Redesigning a minibinder against a clostridial isoprenyl transferase

An arginine projects from a helix in the binding site of this isoprenyl transferase from Clostridia. Its side chain offers a partner both a hydrocarbon stem to lie against and a charged tip that donates hydrogen bonds. Here the partner is a three-helix minibinder of 65 residues. Every structure is predicted, and every statement about binding is inferred from those structures, not measured.

Target sequence: MFFFKKHKISEELDMSNIPQHIGIIMDGNGRWAKKRGLPRSAGHRAGAETLKKIVVYCNKIGVKSITAYAFSTENWNRPQAEVDALMELLYMYLGQVEEQFAGTNVILRVIGDRSALPEKINKAIDYAESYTSKNTGLVLNVALNYGGRDEICRAARLAAKAVETGEIKAEDITEEYMSSLMYTKDVPELDLIIRPSGEVRLSNFLLWQAAYAEFWFDSINWPDFSEKDMERAVLDYQKRNRRFGKV

Starting binder sequence: MSDEEFKYYLKKELEKQNKVYKKVENGEIKYDPDDESLVLEDLLALMKLQKKFKVTNEQFVEYLE

Here is the predicted structure of the unmutated complex.
């Protein structure tokens, strides 16, 4: 008789020291496809399924939030036809939320600058967020039209307006106040940033939040990234003595 | 619709998209793994094909491998 095993949580994991918020830069889709003689689109399609598997696994082990770097602000500097294709892709992905996340207890949030998005896309975002809003599990932040530098500039403008209106004084602009203006204000502090596929840099991802995060880099391309690879990253995080004063 | 019919159209679409890949191999254009312009329209074509044939995301990825 065959048993179809689900991925088993390693007994080596310290369940009292799970990173609460993980940032993921989903790199290597193109390199994955190139190795297989496939077009880049196939790599990106495979990478989307990897994200779902990793989110489900992370929810199971007690991670409270994932922020995934989906589309950067550089996408707006492309020809209009490419921007239109991106908008249609977003619409299709958002339309899959019910099917893909049913029964997972995952909360979906879209973060980033929505002000330039078409009304149709913003309504699809609102629907997808509303559909998952009653869930109590892992919060998945999908970073859309996002840049870390732009996020900090946005926070600076909000702070300046608050001073101008007399809501606060300039000396009230503390690190805590700035953190309250970040897109990630409603989830735990960022503990760990993961970037597979061999690049060692942030690429404008979560610049404010990364100040005390652990960084984990690896050569695996994102579509090949497995639950075992995530487990390895979490085990490495636990070995870094970051939790030394928290026991 | 049958899995064989979907696999046929998937193969045709991938071959069409691979014309650009062959130009990269020939040195006619520079491969940039971060160039999302080639990905966005091509990815949209794959997702439309998947939706038309009502193939699950898991099945779709298995058929790529």
């Amino acid at each position: 008789m065959f048993f179809f095993k689900k991925h088993k949580i390693s007994e080596e994991l310290d369940m009292s020291n799970i990173p609460q918020h993980i940032g993921i830069i989903m790199d290597g889709n193109g390199r994955w496809a190139k190795k297989r003689g496939l077009p880049r689109s196939a790599g990106h399609r495979a990478g989307a399924e990897t994200l779902k598997k990793i989110v489900v696994y992370c929810n199971k082990i007690g991670v409270k939030s994932i922020t995934a770097y989906a589309f950067s602000t550089e996408n707006w500097n492309r020809p209009q036809a490419e921007v239109d294709a991106l908008m249609e892709l977003l619409y299709m992905y958002l339309g899959q939320v019910e099917e893909q996340f049913a029964g997972t207890n995952v909360i979906l949030r879209v973060i980033g600058d929505r002000s330039a998005l078409p009304e149709k896309i913003n309504k699809a975002i609102d629907y997808a967020e509303s559909y998952t809003s009653k869930n109590t599990g892992l919060v998945l932040n999908v970073a859309l039209n996002y840049g870390g530098r732009d996020e900090i500039c946005r926070a600076a403008r909000l702070a300046a307006k608050a001073v101008e209106t007399g809501e606060i004084k300039a000396e009230d602009i503390t690190e805590e106040y700035m953190s309250s203006l970040m897109y990630t204000k409603d989830v735990p502090e960022l503990d760990l940033i993961i970037r597979p596929s061999g690049e060692v840099r942030l690429s404008n991802f979560l610049l404010w939040q990364a100040a005390y995060a652990e960084f984990w880099f690896d050569s695996i391309n994102w579509p090949d990234f497995s639950e075992k690879d995530m487990e390895r990253a979490v085990l490495d995080y636990q070995k870094r003595n970051r939790r030394f004063g928290k026991v | 619709m049958s899995d064989e019919e979907f696999k046929y159209y998937l193969k045709k679409e991938l071959e069409k998209q691979n014309k650009v890949y062959k130009k990269v191999e020939n040195g006619e254009i520079k491969y940039d793994p971060d160039d999302e312009s080639l990905v966005l329209e091509d990815l949209l074509a794959l997702m439309k094909l998947q939706k038309k044939f009502k193939v699950t995301n898991e099945q779709f990825v298995e058929y790529l491998e």

The arginine is target R45, surrounded at the start by binder L43, Q50, N57 and F60. The binder's first helix meets target G37, P39 and S41, while its second lays L40, L44 and M47 along a largely nonpolar surface that includes target F71, L89 and M92. Each design is made from, and compared with, the best so far, called the working design.

The first design makes Y31Q and E41K, and its predicted affinity class is unaltered. In the binder's loop, Y31 rests against target R40 and hydrogen-bonds to it, whereas glutamine finds no lasting partner. Position 41 in the second helix only grazes target A85 with either charge. Neither original side chain seems essential, and the working design stays as it is.

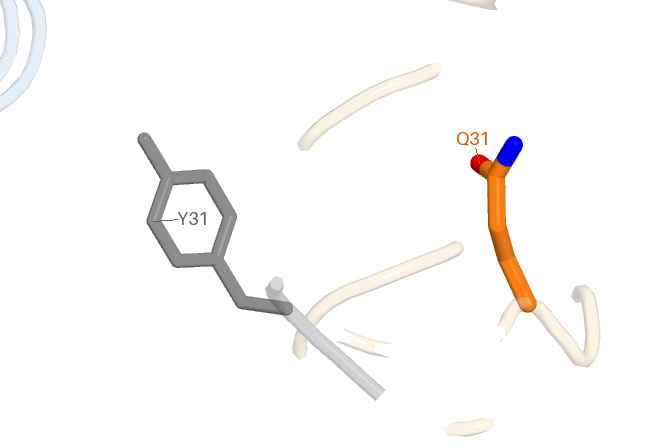
Y31Q with the old binder laid onto the new pose, the old side chain gray and the new orange; target residues, blue in close-ups, are too distant to be drawn here. Each close-up shows one of several predicted models, with close polar atoms joined by dashes; only those that persist from model to model count as bonds in the text.

After D34P and L46V, predicted binding is far worse than that of the working design. Binder D34, in the loop, originally brushes target R78, and L46, in the second helix, lies against target S41. The mutant cannot be placed reliably. Proline may restrict the loop, or the shorter, branched valine may suit the helix poorly.

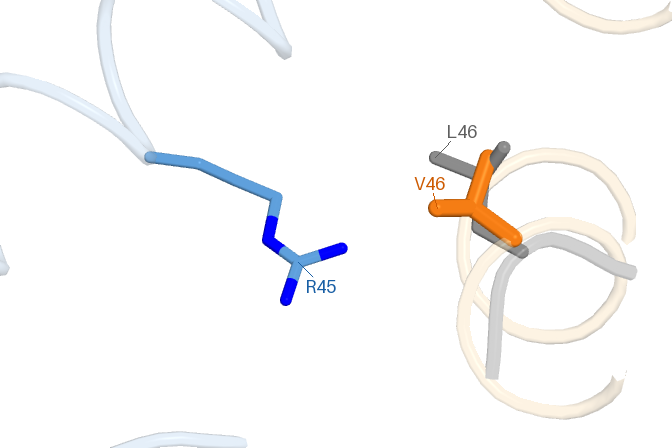
L46V and target R45, with the old binder laid onto the new pose.

N57I and F60Y together are expected to lower affinity sharply. Both change the third helix, where N57 hydrogen-bonds to target R45 and Q100 and F60 leans on that same arginine. No dependable pose remains. Isoleucine cannot form those bonds and tyrosine adds a hydroxyl that needs room, so either could upset the fit around R45.

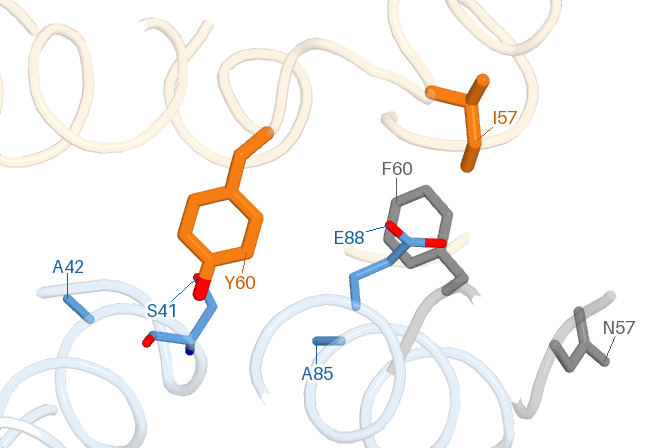
N57I and F60Y with target S41, A42, A85 and E88, the old binder overlaid on the new pose.

For L38Y with D42P, the predicted affinity class drops. These second-helix positions lose their faint contacts with target R40 and S41, and the binder shifts. Its loop gains contacts with target P79 and Q80, but binder Q17 and N18 lose their hydrogen bonds to target S41 and G37. Proline, which lacks the backbone hydrogen a helix needs, is a plausible cause.

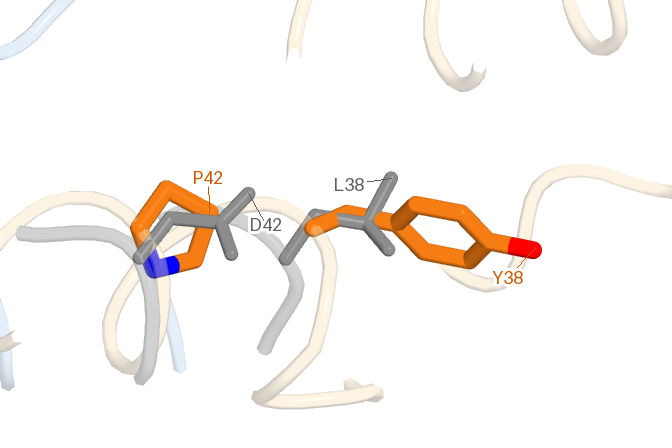
L38Y and D42P, with the old binder overlaid on the new pose and no target residue near enough to draw.

Modelled binding after E41I and M47Y is on par with that of the working design. In the second helix, I41 settles against target A81. Y47 keeps methionine's contacts with target M92 and Y93, reaches R45 and L89, and hydrogen-bonds to Y93, while binder K48 parts from M92. Added contacts need not bring a net gain, and the pair is not kept.

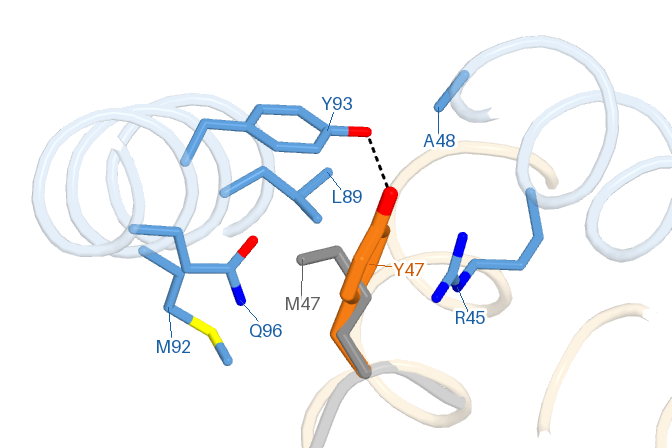
M47Y among target R45, L89, M92 and Y93.

L14Q and Q17M are expected to weaken binding greatly. In the first helix, both original residues sit against target P39, and Q17 hydrogen-bonds to target S41. The mutant's position is uncertain. Exchanging the polar and nonpolar roles removes that side-chain bond and probably gives the proline ring a poorer cover.

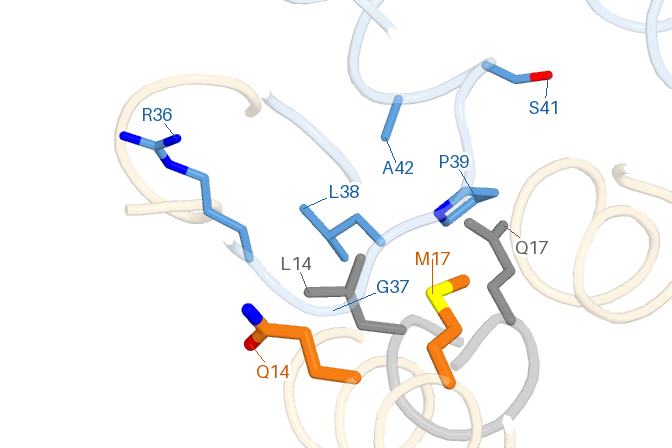
L14Q and Q17M near target G37, L38, P39 and S41.

The computed affinity class for D42E with N57K falls steeply. Binder D42 only skims target S41, whereas N57 bonds to target R45 and Q100. Lysine would bring positive charge beside the arginine, so repulsion is a reasonable guess, but there is no trustworthy pose to confirm it or to clear D42E.

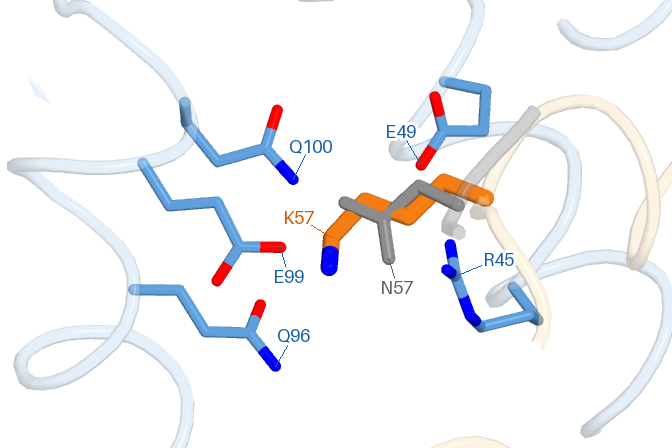
N57K with target R45, E49, Q96, E99 and Q100.

With L43F and F60V, predicted binding is much poorer than that of the working design. Binder L43 spans target R45 and L89, and F60 also flanks R45. The mutant finds no convincing placement. Enlarging one neighbor of the arginine while shrinking another may spoil the fit, even though both stay nonpolar.

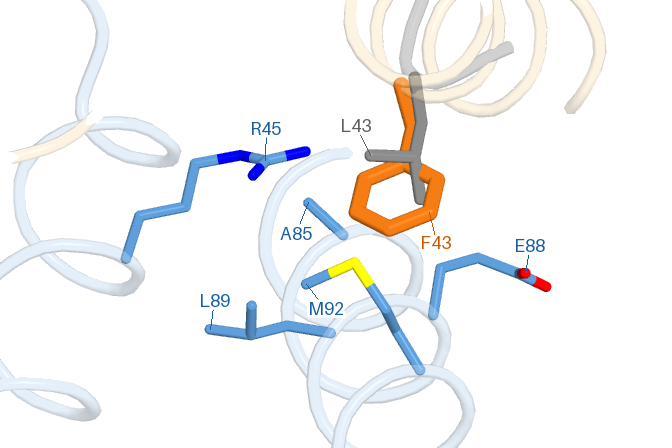
L43F with target R45, A85, E88, L89 and M92, the old binder laid onto the new pose.

Y21E and L44I are expected to raise affinity. In the first helix, Y21 hardly reaches target L38, but E21 lies against target P39 and R40, hydrogen-bonds to the R40 backbone and forms a salt bridge with its side chain. In the second helix, I44 retains target E88 and L89 and adds A85 and M92. Elsewhere, binder Y31 gives up its bond to R40, and binder E36 gains a backbone bond to target E82, bringing two acids close together. Charge pairing and broader packing may both contribute. This becomes the working design.

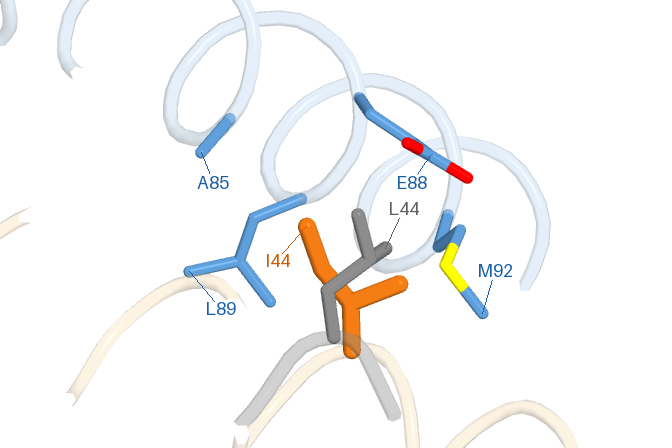
L44I against target A85, E88, L89 and M92.

The predicted affinity class for L40F with N57D is unchanged. Binder F40 keeps leucine's contacts with target F71, A85 and L86 and extends to E82 and L89. D57 still bonds to target Q100 and forms salt bridges with R45 and K52, but it also approaches the target's acidic E49. Attraction and repulsion may offset each other. Neither mutation is carried forward.

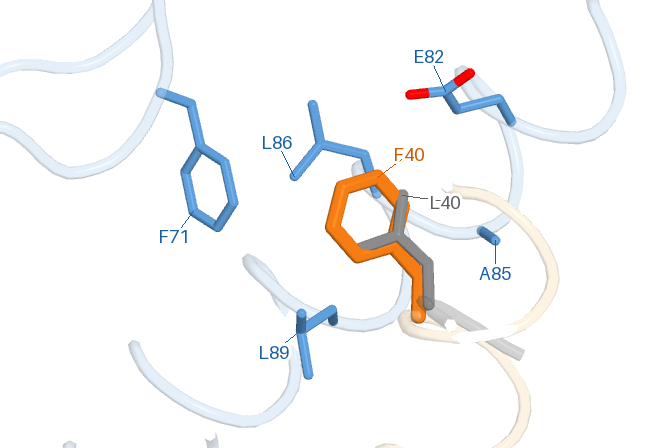
L40F among target F71, E82, A85, L86 and L89.

After E36N and E65Y, modelled binding is better than that of the working design. Early in the second helix, N36 keeps the backbone bond to target E82 and replaces the opposition of like charges with another hydrogen bond. At the binder's C terminus, E65 has no stable partner, whereas Y65 nestles against target W32, A46 and P223. It also hydrogen-bonds to the P223 backbone and, through its own backbone, to target R36. Relieved repulsion and a new aromatic anchor could each help, and both mutations join the working design.

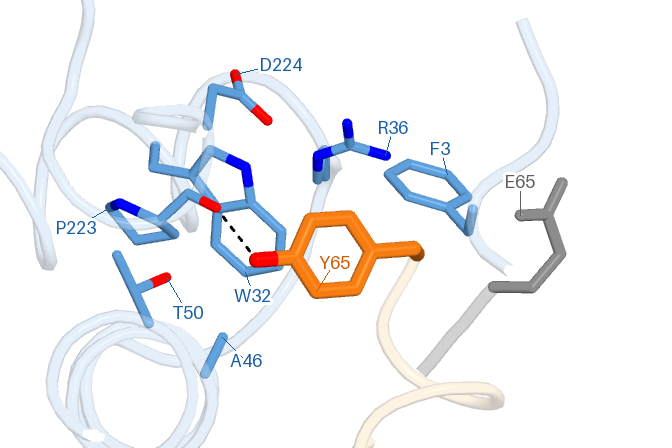
E65Y with target W32, R36, A46, P223 and their neighbors.

E21K and Y65R are expected to reduce affinity severely. Lysine replaces the acid paired with target R40, and arginine replaces the ring lodged near target W32 and R36. No reliable pose emerges. Each mutation puts positive charge near a target arginine, which may explain the loss.

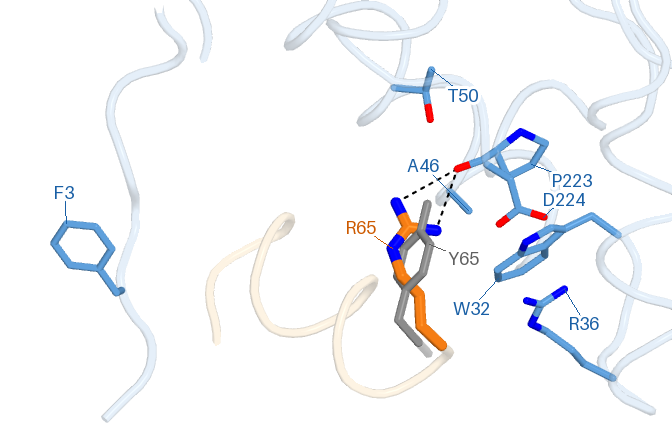
Y65R with target W32, R36, A46, P223 and their neighbors.

For E21Y with N57D, the computed affinity class is lower. Binder Y21 still touches target P39 and R40 but lacks the salt bridge and hydrogen bond. D57 again pairs with target R45 and K52 near E49, and binder Y65 loses its bond to target R36. Because N57D is tolerated alongside L40F, the missing glutamate is the likelier cause, although no design isolates it.

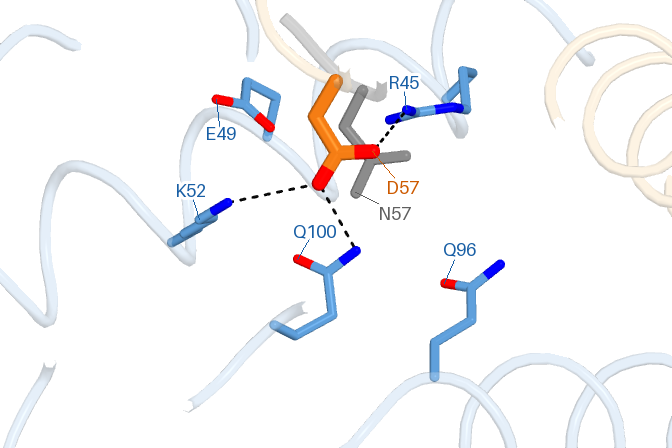
N57D among target R45, E49, K52, Q96 and Q100.

Predicted binding after E21K and D42N is far weaker than that of the working design. K21 holds no lasting contact, and N42 merely brushes target P39. The binder shifts, and its N18 leaves target L38 and P39. Both designs containing E21K fare very badly, consistent with repulsion from target R40. However, every design that alters binder D42 also loses ground, so that residue may matter more than its slight contact suggests.

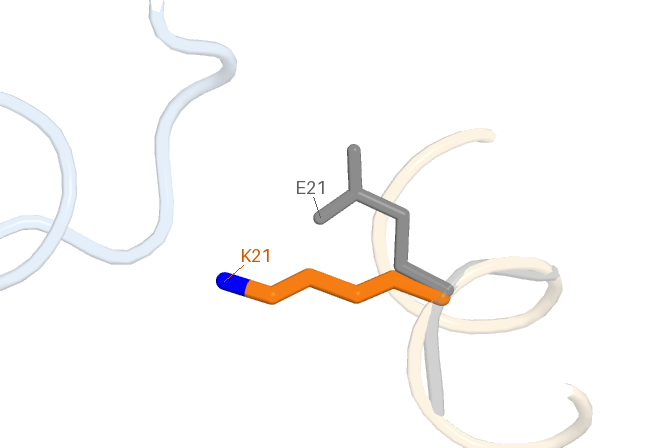
E21K, with the old binder laid onto the new pose and no target residue close enough to show.

V39L and E58I are expected to leave affinity intact. In the second helix, the longer L39 adds target H44 to valine's contacts with R40 and S41. In the third, position 58 scarcely meets target E49 either way, and binder N57 loses its bond to target Q100. These small changes may cancel, and the working design stands.

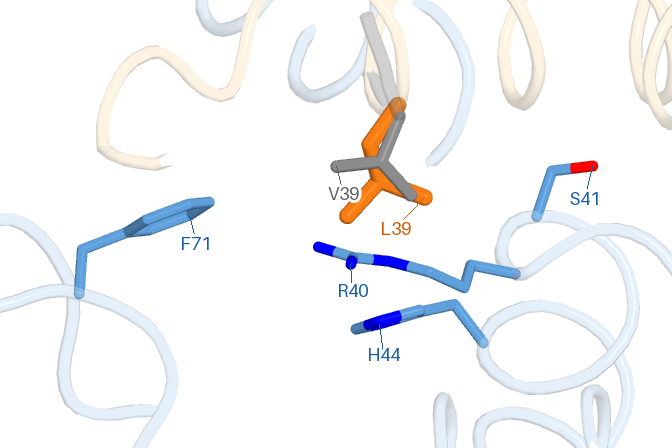
V39L beside target R40, S41, H44 and F71.

The best design overall therefore carries Y21E, E36N, L44I and E65Y. Its interface is modelled with confidence, and its predicted binding is far better than that of the starting binder.

Final binder sequence: MSDEEFKYYLKKELEKQNKVEKKVENGEIKYDPDDNSLVLEDLIALMKLQKKFKVTNEQFVEYLY

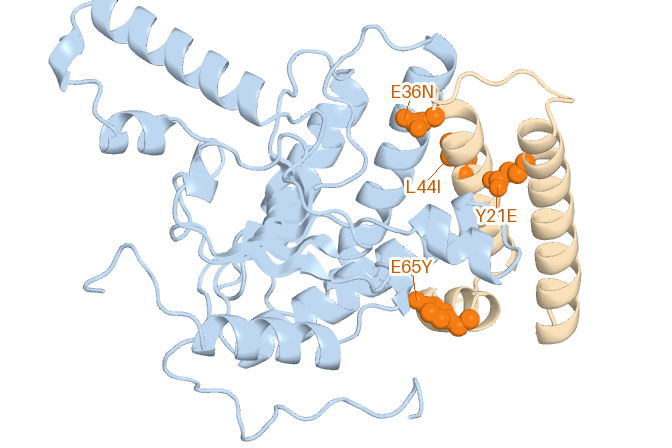
The whole final complex, with the target pale blue, the binder pale orange and the side chains changed from the start shown as orange spheres.

Against this target, the predictions favor an acid at binder position 21 for target R40, a neutral hydrogen-bonding residue at 36 for target E82, and an aromatic ring at 65 for target W32 and P223. They favor nonpolar side chains at binder 40, 44 and 47 along the surface from target F71 to Y93, with room for rings at 40 and 47. Around target R45 they favor keeping binder L43, Q50 and F60, with asparagine or aspartate at 57, and beside target P39 they favor keeping binder L14 and Q17. Since the mutations come in pairs, each preference is an inference. With that caution, the predictions argue against positive charge facing the target's arginines, proline at binder 34 or 42, and resizing both of the nonpolar residues at 43 and 60 that flank target R45.